A nanobody against anti-sigma F factor

The surface covered by this nanobody consisted of a β-strand and the neighbouring helices and loops of anti-sigma F factor from Thermoanaerobacter pseudethanolicus. Binding was never measured, and every structure and outcome here was predicted by computer.

Target sequence: MEYTNMMELNFLSKSQNESFARTVVAAFAAQLDPTIEEIADIKTAVSEAVTNCIIHGYENKIGIITIKAFISGNKITIEVIDEGKGIEDIEKAMQPLFTTRLEEERAGMGFTVMQTFMDELEVESTPGKGTLVRMTKYIGSDK

Starting nanobody: DVQLVESGGGLVQPGGSLRLSCAASGFTFSDYQMGWFRQAPGKEREFIGAISHNGKSKFYAISEKGRFTISRDNSKNTLYLQMNSLRPEDTAVYYCAKSVTRLWNPFTPYDYWGQGTLVTVSS

A model of the two together, with the target as the first chain:
């Protein structure tokens, strides 16, 4: 019910794997006959999510990044998962006076970019346990 | 005046489910990001998650195996929190909150808060 096709990709959190990962996801998404723009949107969003894992999740350490993708009808759902440090001090970032360092970190995480290019965005993050980013796009949808 | 009124709390056994509601008035609900928070006895307030003005983007700070789901119905000016597989550690007063921003930013400040609804998870 959730999907009629799926893939899972695991790779190390090395920067050269970003282009590898987005290429694999784009190839999987091609099954839905997306437009050039729709493919570019998916590639950009995946690139941002993987960069978050490398830069913010694992930082100077090497870990595993997992991408799961699911197709159901004209919908593709892409999950990008790390087991890194997660997003720390979330509640401090919400205080009016605690701005500079966490704002810079959060601004560099690309959530606005992912939201711009995908139709739905869900993020789950627990300090010390990593982050899951789930992005959904409906192929062939009009604006 | 901005008003947020939570309801749906109560006593539930471990493993149970509750759906909390937050009725909003005094502002254009569909323009604003909303959030859920909780505060257990003797602890600081804890962010649960946020939902964008149109409900298409969600952030969860506290979630294991997708136990909590945030949703909204802009036609009813109502925010929801579905909580499943409840544990004694989920015992807290649950608050909904209105963000200061109309843009999607899960880390934005929240300027208006409800009075809270108590959830007790106990056998």
């Amino acid at each position: 019910m959730e999907y009629t096709n799926m893939m899972e990709l695991n790779f190390l959190s090395k920067s050269q794997n970003e282009s590898f990962a987005r290429t694999v996801v784009a190839a999987f998404a091609a099954q839905l006959d997306p437009t050039i723009e729709e493919i570019a949107d998916i590639k950009t969003a995946v690139s941002e999510a993987v960069t978050n894992c490398i830069i913010h999740g694992y930082e100077n350490k090497i870990g595993i990044i997992t991408i799961k993708a699911f197709i159901s009808g004209n919908k593709i759902t892409i999950e990008v998962i790390d087991e890194g440090k997660g997003i720390e001090d979330i509640e401090k970032a919400m205080q009016p006076l605690f701005t500079t360092r966490l704002e810079e970190e959060r601004a560099g995480m690309g959530f606005t970019v992912m939201q711009t290019f995908m139709d739905e965005l869900e993020v789950e993050s627990t300090p010390g346990k990593g982050t899951l980013v789930r992005m959904t796009k409906y192929i062939g949808s009009d604006k | 005046d901005v008003q947020l009124v939570e309801s749906g709390g109560g006593l539930v056994q471990p493993g149970g489910s509750l759906r909390l509601s937050c009725a909003a008035s005094g502002f254009t609900f569909s323009d604003y990001q909303m959030g859920w928070f909780r505060q257990a006895p003797g602890k600081e307030r804890e962010f649960i998650g946020a939902i964008s003005h149109n409900g298409k983007s969600k952030f969860y700070a506290i979630s294991e195996k997708g136990r909590f789901t945030i949703s909204r119905d802009n036609s009813k000016n109502t925010l929801y929190l579905q909580m499943n597989s409840l544990r004694p550690e989920d015992t807290a007063v649950y608050y909904c909150a209105k963000s200061v921003t109309r843009l999607w930013n899960p880390f934005t400040p929240y300027d208006y808060w409800g009075q809270g609804t108590l959830v007790t998870v106990s056998s």

Residues are numbered sequentially along each chain, not by an antibody scheme. At the start, binder Lys56 and Lys58 in CDR2 and framework Tyr60 formed backbone hydrogen bonds with target strand residues Leu121, Val123 and Ser125. Binder Phe59 in CDR2 and Phe107 in CDR3 lay against target Ile87 and Ile90. Each variant was built on and compared with the current lead, initially this design.

According to the structural model, Lys56→Arg with Phe107→Leu decreased binding. The variant could not be placed reliably on the target, so its contacts were unknown. The Phe107 ring had touched target Ile87, Ile90, Arg106 and Phe111, a largely nonpolar patch that the smaller leucine may have filled less well.

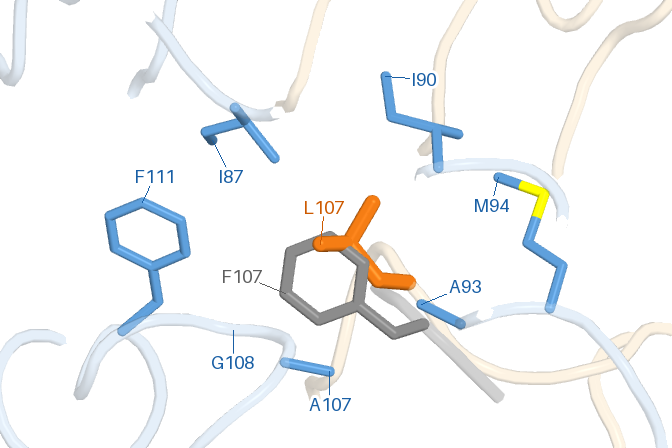
Phe107→Leu, with the old side chain gray, the new one orange, and target residues including Ile87, Ile90 and Phe111 blue. These views use one predicted model apiece and draw its polar contacts as dashes; only those that persist from model to model count as bonds in the text.

Binding was evaluated for Lys56→Arg, Leu103→Ser and Trp104→Phe, which together helped slightly in the prediction and became the current lead. Arg56 kept the backbone bond to target Leu121. In CDR3, Phe104 rested on target Gln115 as tryptophan had, position 103 still lacked a stable contact, and Phe107 gained target Ala93. No single change clearly explained the gain.

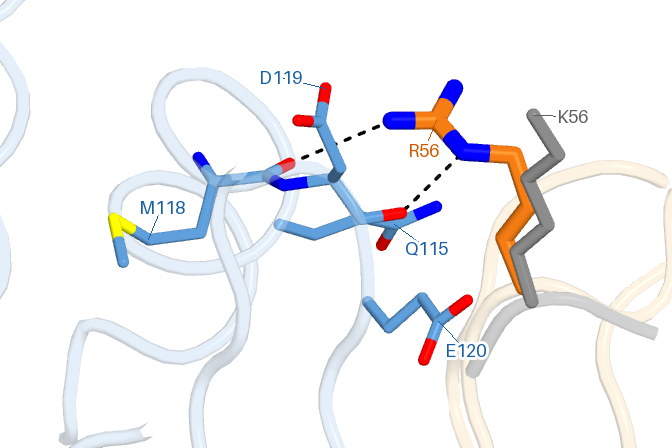
Lys56→Arg beside target Gln115, Asp119 and Glu120.

Next came Gln33→Ala and Ser103→Leu. Predicted affinity improved, and both were carried forward. The restored Leu103 now lay against target Thr112 and Gln115, perhaps because leucine could cover helix surface beyond serine's reach, and binder Phe104 gained a backbone hydrogen bond to that glutamine. Position 33 in CDR1 had no lasting contact before or after, although alanine may have helped indirectly.

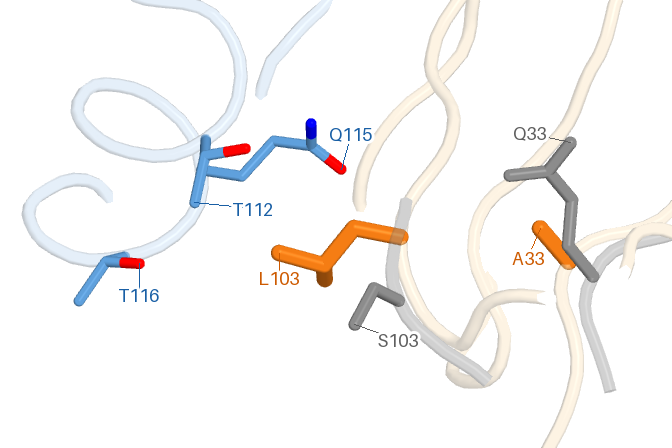
Ser103→Leu and Gln33→Ala, with target Thr112, Gln115 and Thr116.

Given Thr101→Ser, Arg102→Pro and Leu103→Asp, the binder was expected to bind about the same, and the current lead stayed. CDR3 positions 101 and 102 still did not engage the target. Asp103 kept target Gln115 but lost Thr112, while binder Asn105 gained target Arg106 and Phe111, which may have compensated.

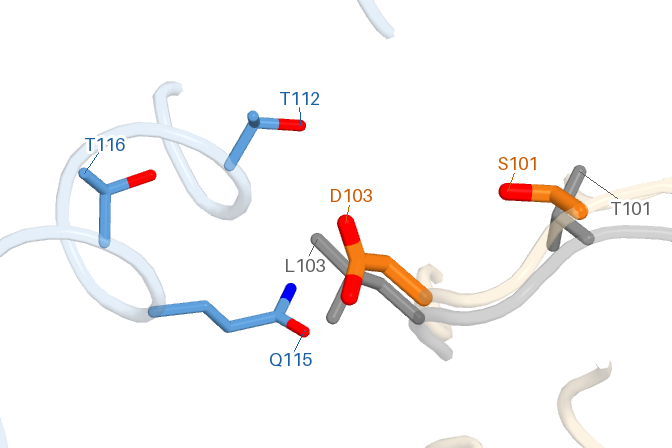
Leu103→Asp and Thr101→Ser, with target Thr112, Gln115 and Thr116.

In the model, Arg56→Lys with Phe107→Gln weakened binding. Lys56 preserved the backbone bond to target Leu121. Gln107 gave up the ring's contact with target Ile87, instead touching Ala107 and hydrogen-bonding to Asp89, and binder Pro106 lost target Ile90. The new polar bond seemed a poor exchange for nonpolar packing.

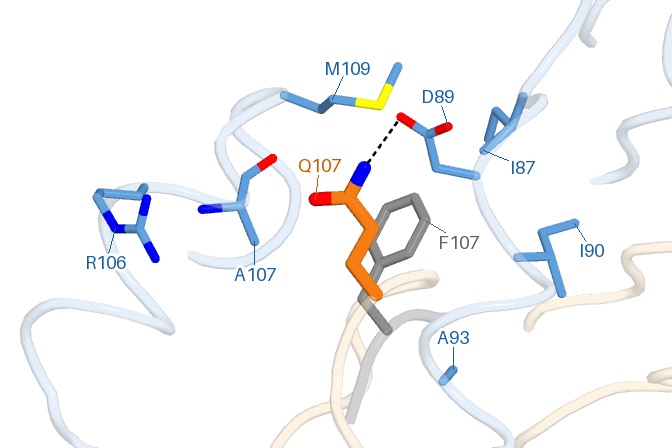
Phe107→Gln among target Ile87, Asp89, Ile90 and Ala107.

Ser57→Thr, Arg102→Lys and Pro109→Glu together neither helped nor hurt predicted binding, and were not kept. Thr57 in CDR2 retained serine's contacts with target Gln115 and Leu121 and added a hydrogen bond to the glutamine, which binder Leu103 no longer touched. Positions 102 and 109 remained unengaged. There appeared to be room at 57 for a slightly larger hydroxyl side chain.

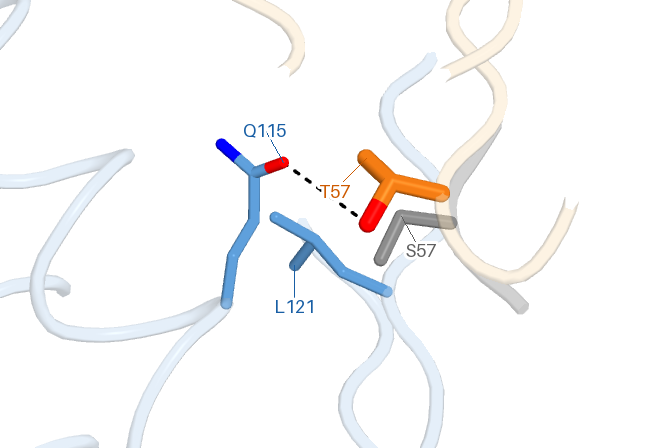
Ser57→Thr beside target Gln115 and Leu121.

Another variant carried Arg56→Tyr and Ser57→Met. Computed affinity worsened. Both new side chains reached target Glu120, but the nanobody shifted, separating binder Phe59 from target Ser125, Tyr60 from target Glu122 and Leu103 from target Gln115. Extra bulk beside the strand may have displaced the binder, at a cost that a new salt bridge from binder Lys58 to target Glu122 did not repay.

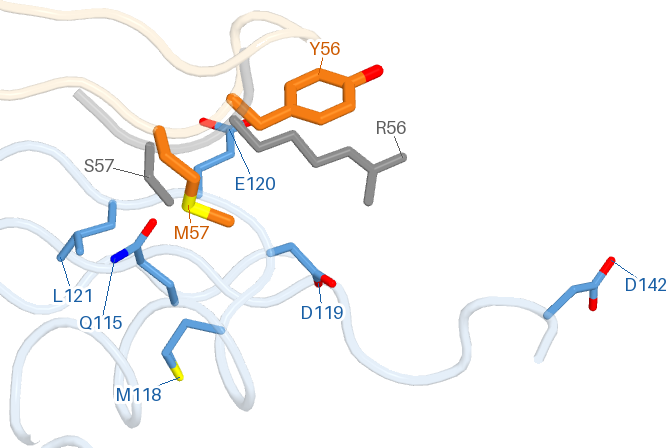
Ser57→Met and Arg56→Tyr near target Gln115, Glu120 and Leu121.

With Lys58→Phe and Pro109→Tyr, the binder was predicted to bind much as before, so the current lead stood. Phe58 kept the bonds to target Leu121 and Val123, which used only its backbone, and leaned on Glu122. Tyr109 in CDR3 reached target Gln95, Pro96 and Thr99 and made a backbone hydrogen bond with target Glu103. Why these added contacts brought no benefit was unclear.

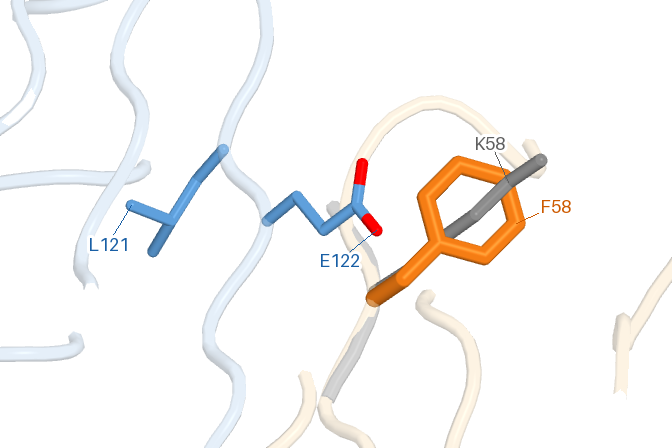
Lys58→Phe beside target Leu121 and Glu122.

According to the model, Arg56→Gly, Leu103→Gln and Pro106→Trp greatly decreased binding. Gly56 held its backbone bond, while Gln103 hydrogen-bonded to target Gln115 but lost Thr112. In CDR3, Pro106 had sat on target Ile90 and Phe111; tryptophan spread further, onto Ile87, Asp89 and Ala107, and binder Phe59 lost target Ile90. The large ring may have crowded this patch, and losing proline while adding glycine may have loosened the loops.

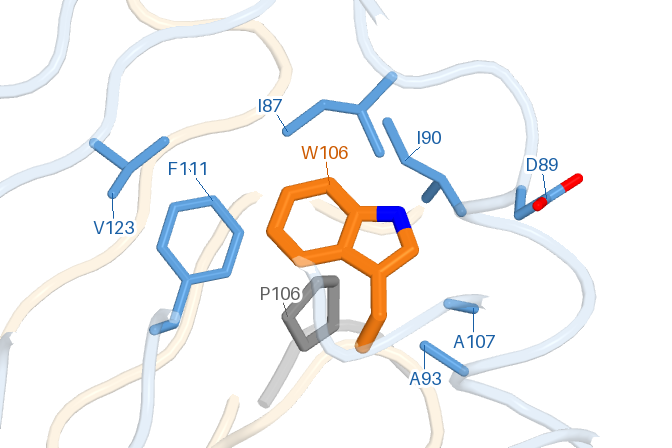
Pro106→Trp among target Ile87, Ile90 and Phe111.

Binding was computed for Arg56→Lys with Pro109→Asp, which helped, and this variant became the current lead. Lys56 made the same backbone bond to target Leu121 as arginine. Asp109 only grazed target Pro96 and Thr99, whereas proline had made no stable contact. These small differences did not explain the improvement or show which change was responsible.

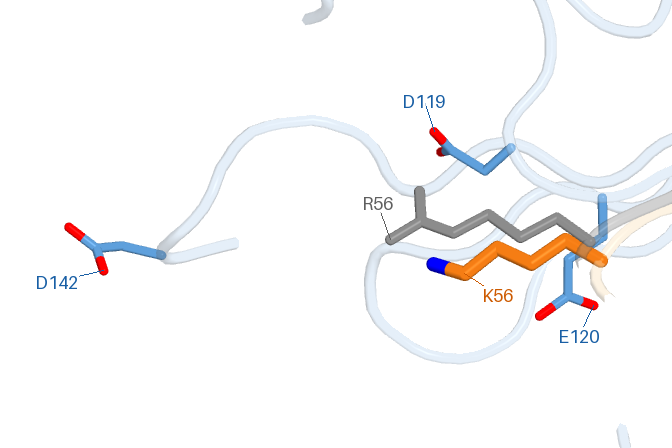
Arg56→Lys near target Asp119, Glu120 and Asp142.

Lys58→Phe was then paired with Phe59→Met. Predicted affinity fell sharply. Phe58 again kept its backbone bonds. Met59 still touched target Ile87, Ile90 and Val123 but lost Ser125, and binder Tyr60 lost its backbone bond to that serine. Since Phe58 had been tolerated earlier, methionine was the likelier cause: a flexible chain may have braced the strand pairing less well than a flat ring.

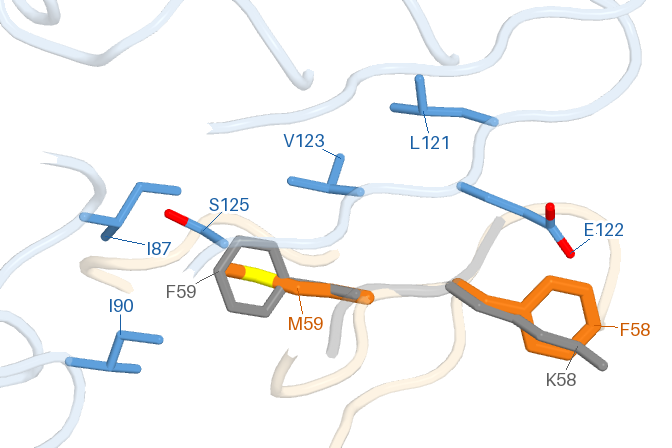
Phe59→Met and Lys58→Phe, with target Ile87, Ile90, Glu122, Val123 and Ser125.

Given Lys58→Tyr and Leu103→Tyr, the binder was expected to bind far worse. Both tyrosines kept their predecessors' contacts, 58 with the target strand and 103 with target Thr112 and Gln115. However, binder Lys56 lost its backbone bond to target Leu121, and Pro106 lost target Ile90. Accommodating the rings may have strained the surrounding interface.

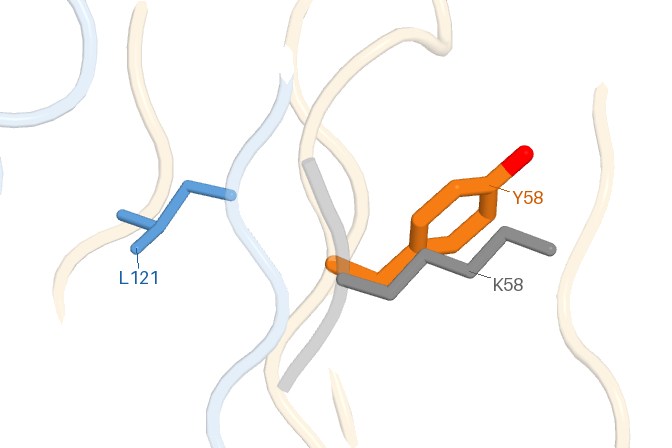
Lys58→Tyr beside target Leu121.

The model indicated that Lys58→Gly with Phe107→Gln reduced binding. Gly58 still bonded to the backbone of target Leu121 and Val123, though glycine generally favors strands poorly. Phe107 had nestled against target Ile87, Ala107 and Met109, whereas glutamine only brushed Ala93, Phe98, Thr99 and Ala107. Lost hydrophobic packing, added flexibility or both could have been responsible.

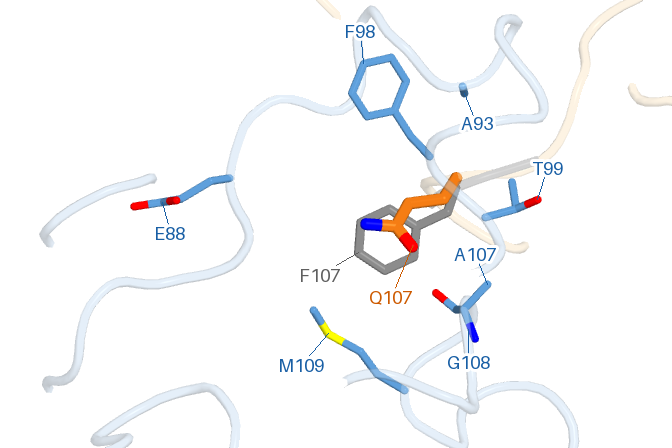
Phe107→Gln near target Ala93, Phe98, Thr99 and Ala107.

Evaluated together, Ser57→Ile and Phe107→Leu hurt predicted binding badly. Ile57 touched target Gln115 and Leu121 as serine had, while Leu107 traded target Ile87, Ala107 and Met109 for Ile90. The nanobody moved, and its Tyr60 lost the backbone bond to target Ser125. Hydrophobic character alone seemed insufficient, suggesting that shape mattered at one or both positions.

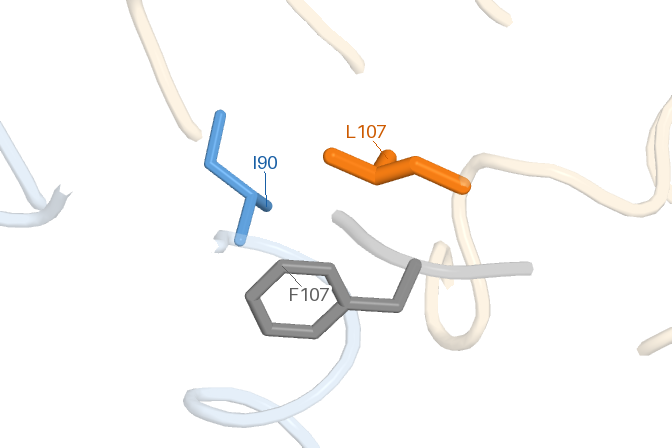
Phe107→Leu near target Ile90, with the old binder overlaid on the new pose.

Leu103→Ser was combined with Thr108→Leu in CDR3. Modelled affinity dropped steeply. Ser103 lost target Thr112 and only skimmed Gln115, and binder Phe104 lost target Phe111. Leu108, replacing an unengaged threonine, made only glancing contact with target Ala93 and Thr100, probably too little to offset the packing lost along the helix.

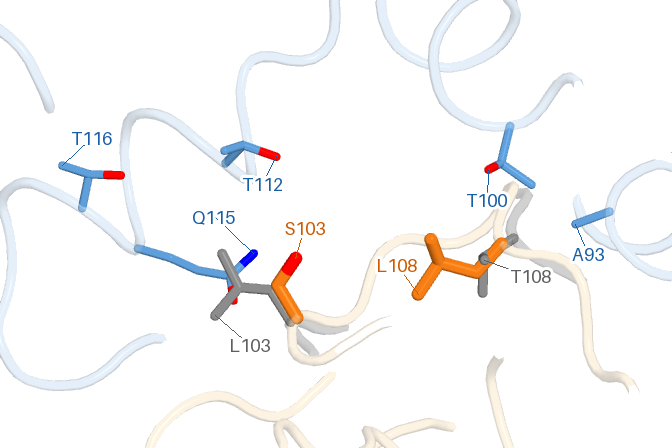
Leu103→Ser and Thr108→Leu, with target Ala93, Thr100, Thr112 and Gln115.

With Ser57→Phe and Lys58→Trp, the binder was predicted to bind much more weakly. The old residues had fitted against target Gln115 and the strand at Leu121 and Val123, but the variant gave no trustworthy arrangement for comparison. Adjacent large rings may have prevented the close approach that backbone pairing requires.

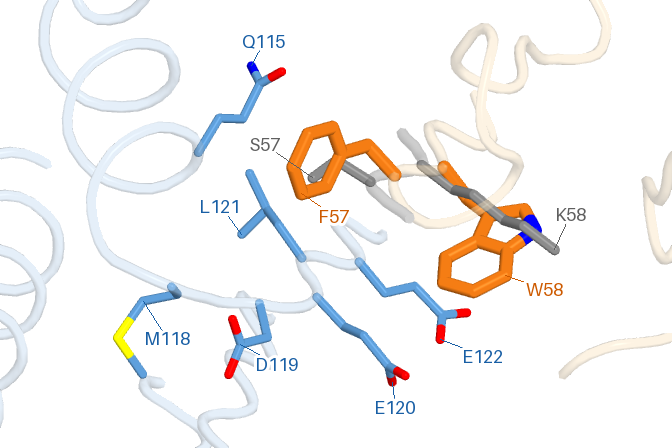
Ser57→Phe and Lys58→Trp, with target Gln115, Leu121 and Glu122.

The best design overall was the lead produced by Arg56→Lys and Pro109→Asp. It differed from the start by Gln33→Ala, Trp104→Phe and Pro109→Asp, since positions 56 and 103 had reverted. Its predicted binding was far better than the starting design's, with moderate confidence in the modelled interface.

Final nanobody: DVQLVESGGGLVQPGGSLRLSCAASGFTFSDYAMGWFRQAPGKEREFIGAISHNGKSKFYAISEKGRFTISRDNSKNTLYLQMNSLRPEDTAVYYCAKSVTRLFNPFTDYDYWGQGTLVTVSS

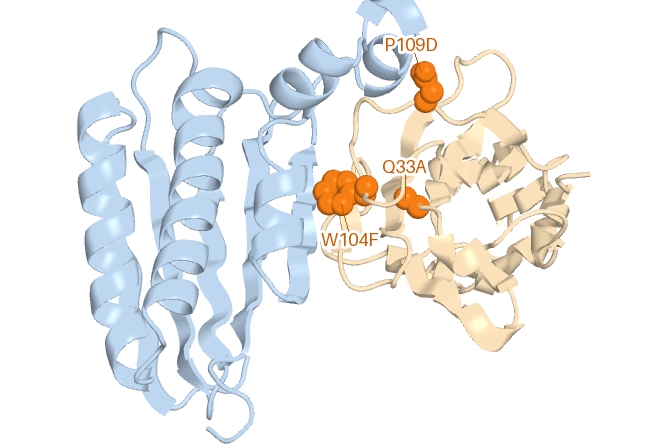
The final complex, with the target pale blue, the binder pale orange and the side chains that differ from the start as orange spheres.

The predictions favored a binder that paired its backbone at 56, 58 and 60 with target Leu121, Val123 and Ser125 and covered the adjoining nonpolar surface. That meant aromatic Phe59 over target Ile87, Ile90 and Val123, Phe104 against target Phe111, Gln115 and the strand, compact Pro106 on target Ile90 and Phe111, and Phe107 against target Ile87, Ala107 and Met109. The leads had lysine or arginine at 56, serine or threonine suited 57, and lysine or phenylalanine served at 58. Leucine at 103 suited target Thr112 and Gln115, although serine and aspartate were each tolerated in one combination. Ala33 and Asp109 accompanied gains without a clear contact role.

The predictions disfavored variants with larger nonpolar residues at 57, methionine at 59, tryptophan at 106, or leucine or glutamine at 107, although each of these was tried only alongside other changes. Added contacts generally did not pay when the existing strand pairing or hydrophobic packing was disturbed.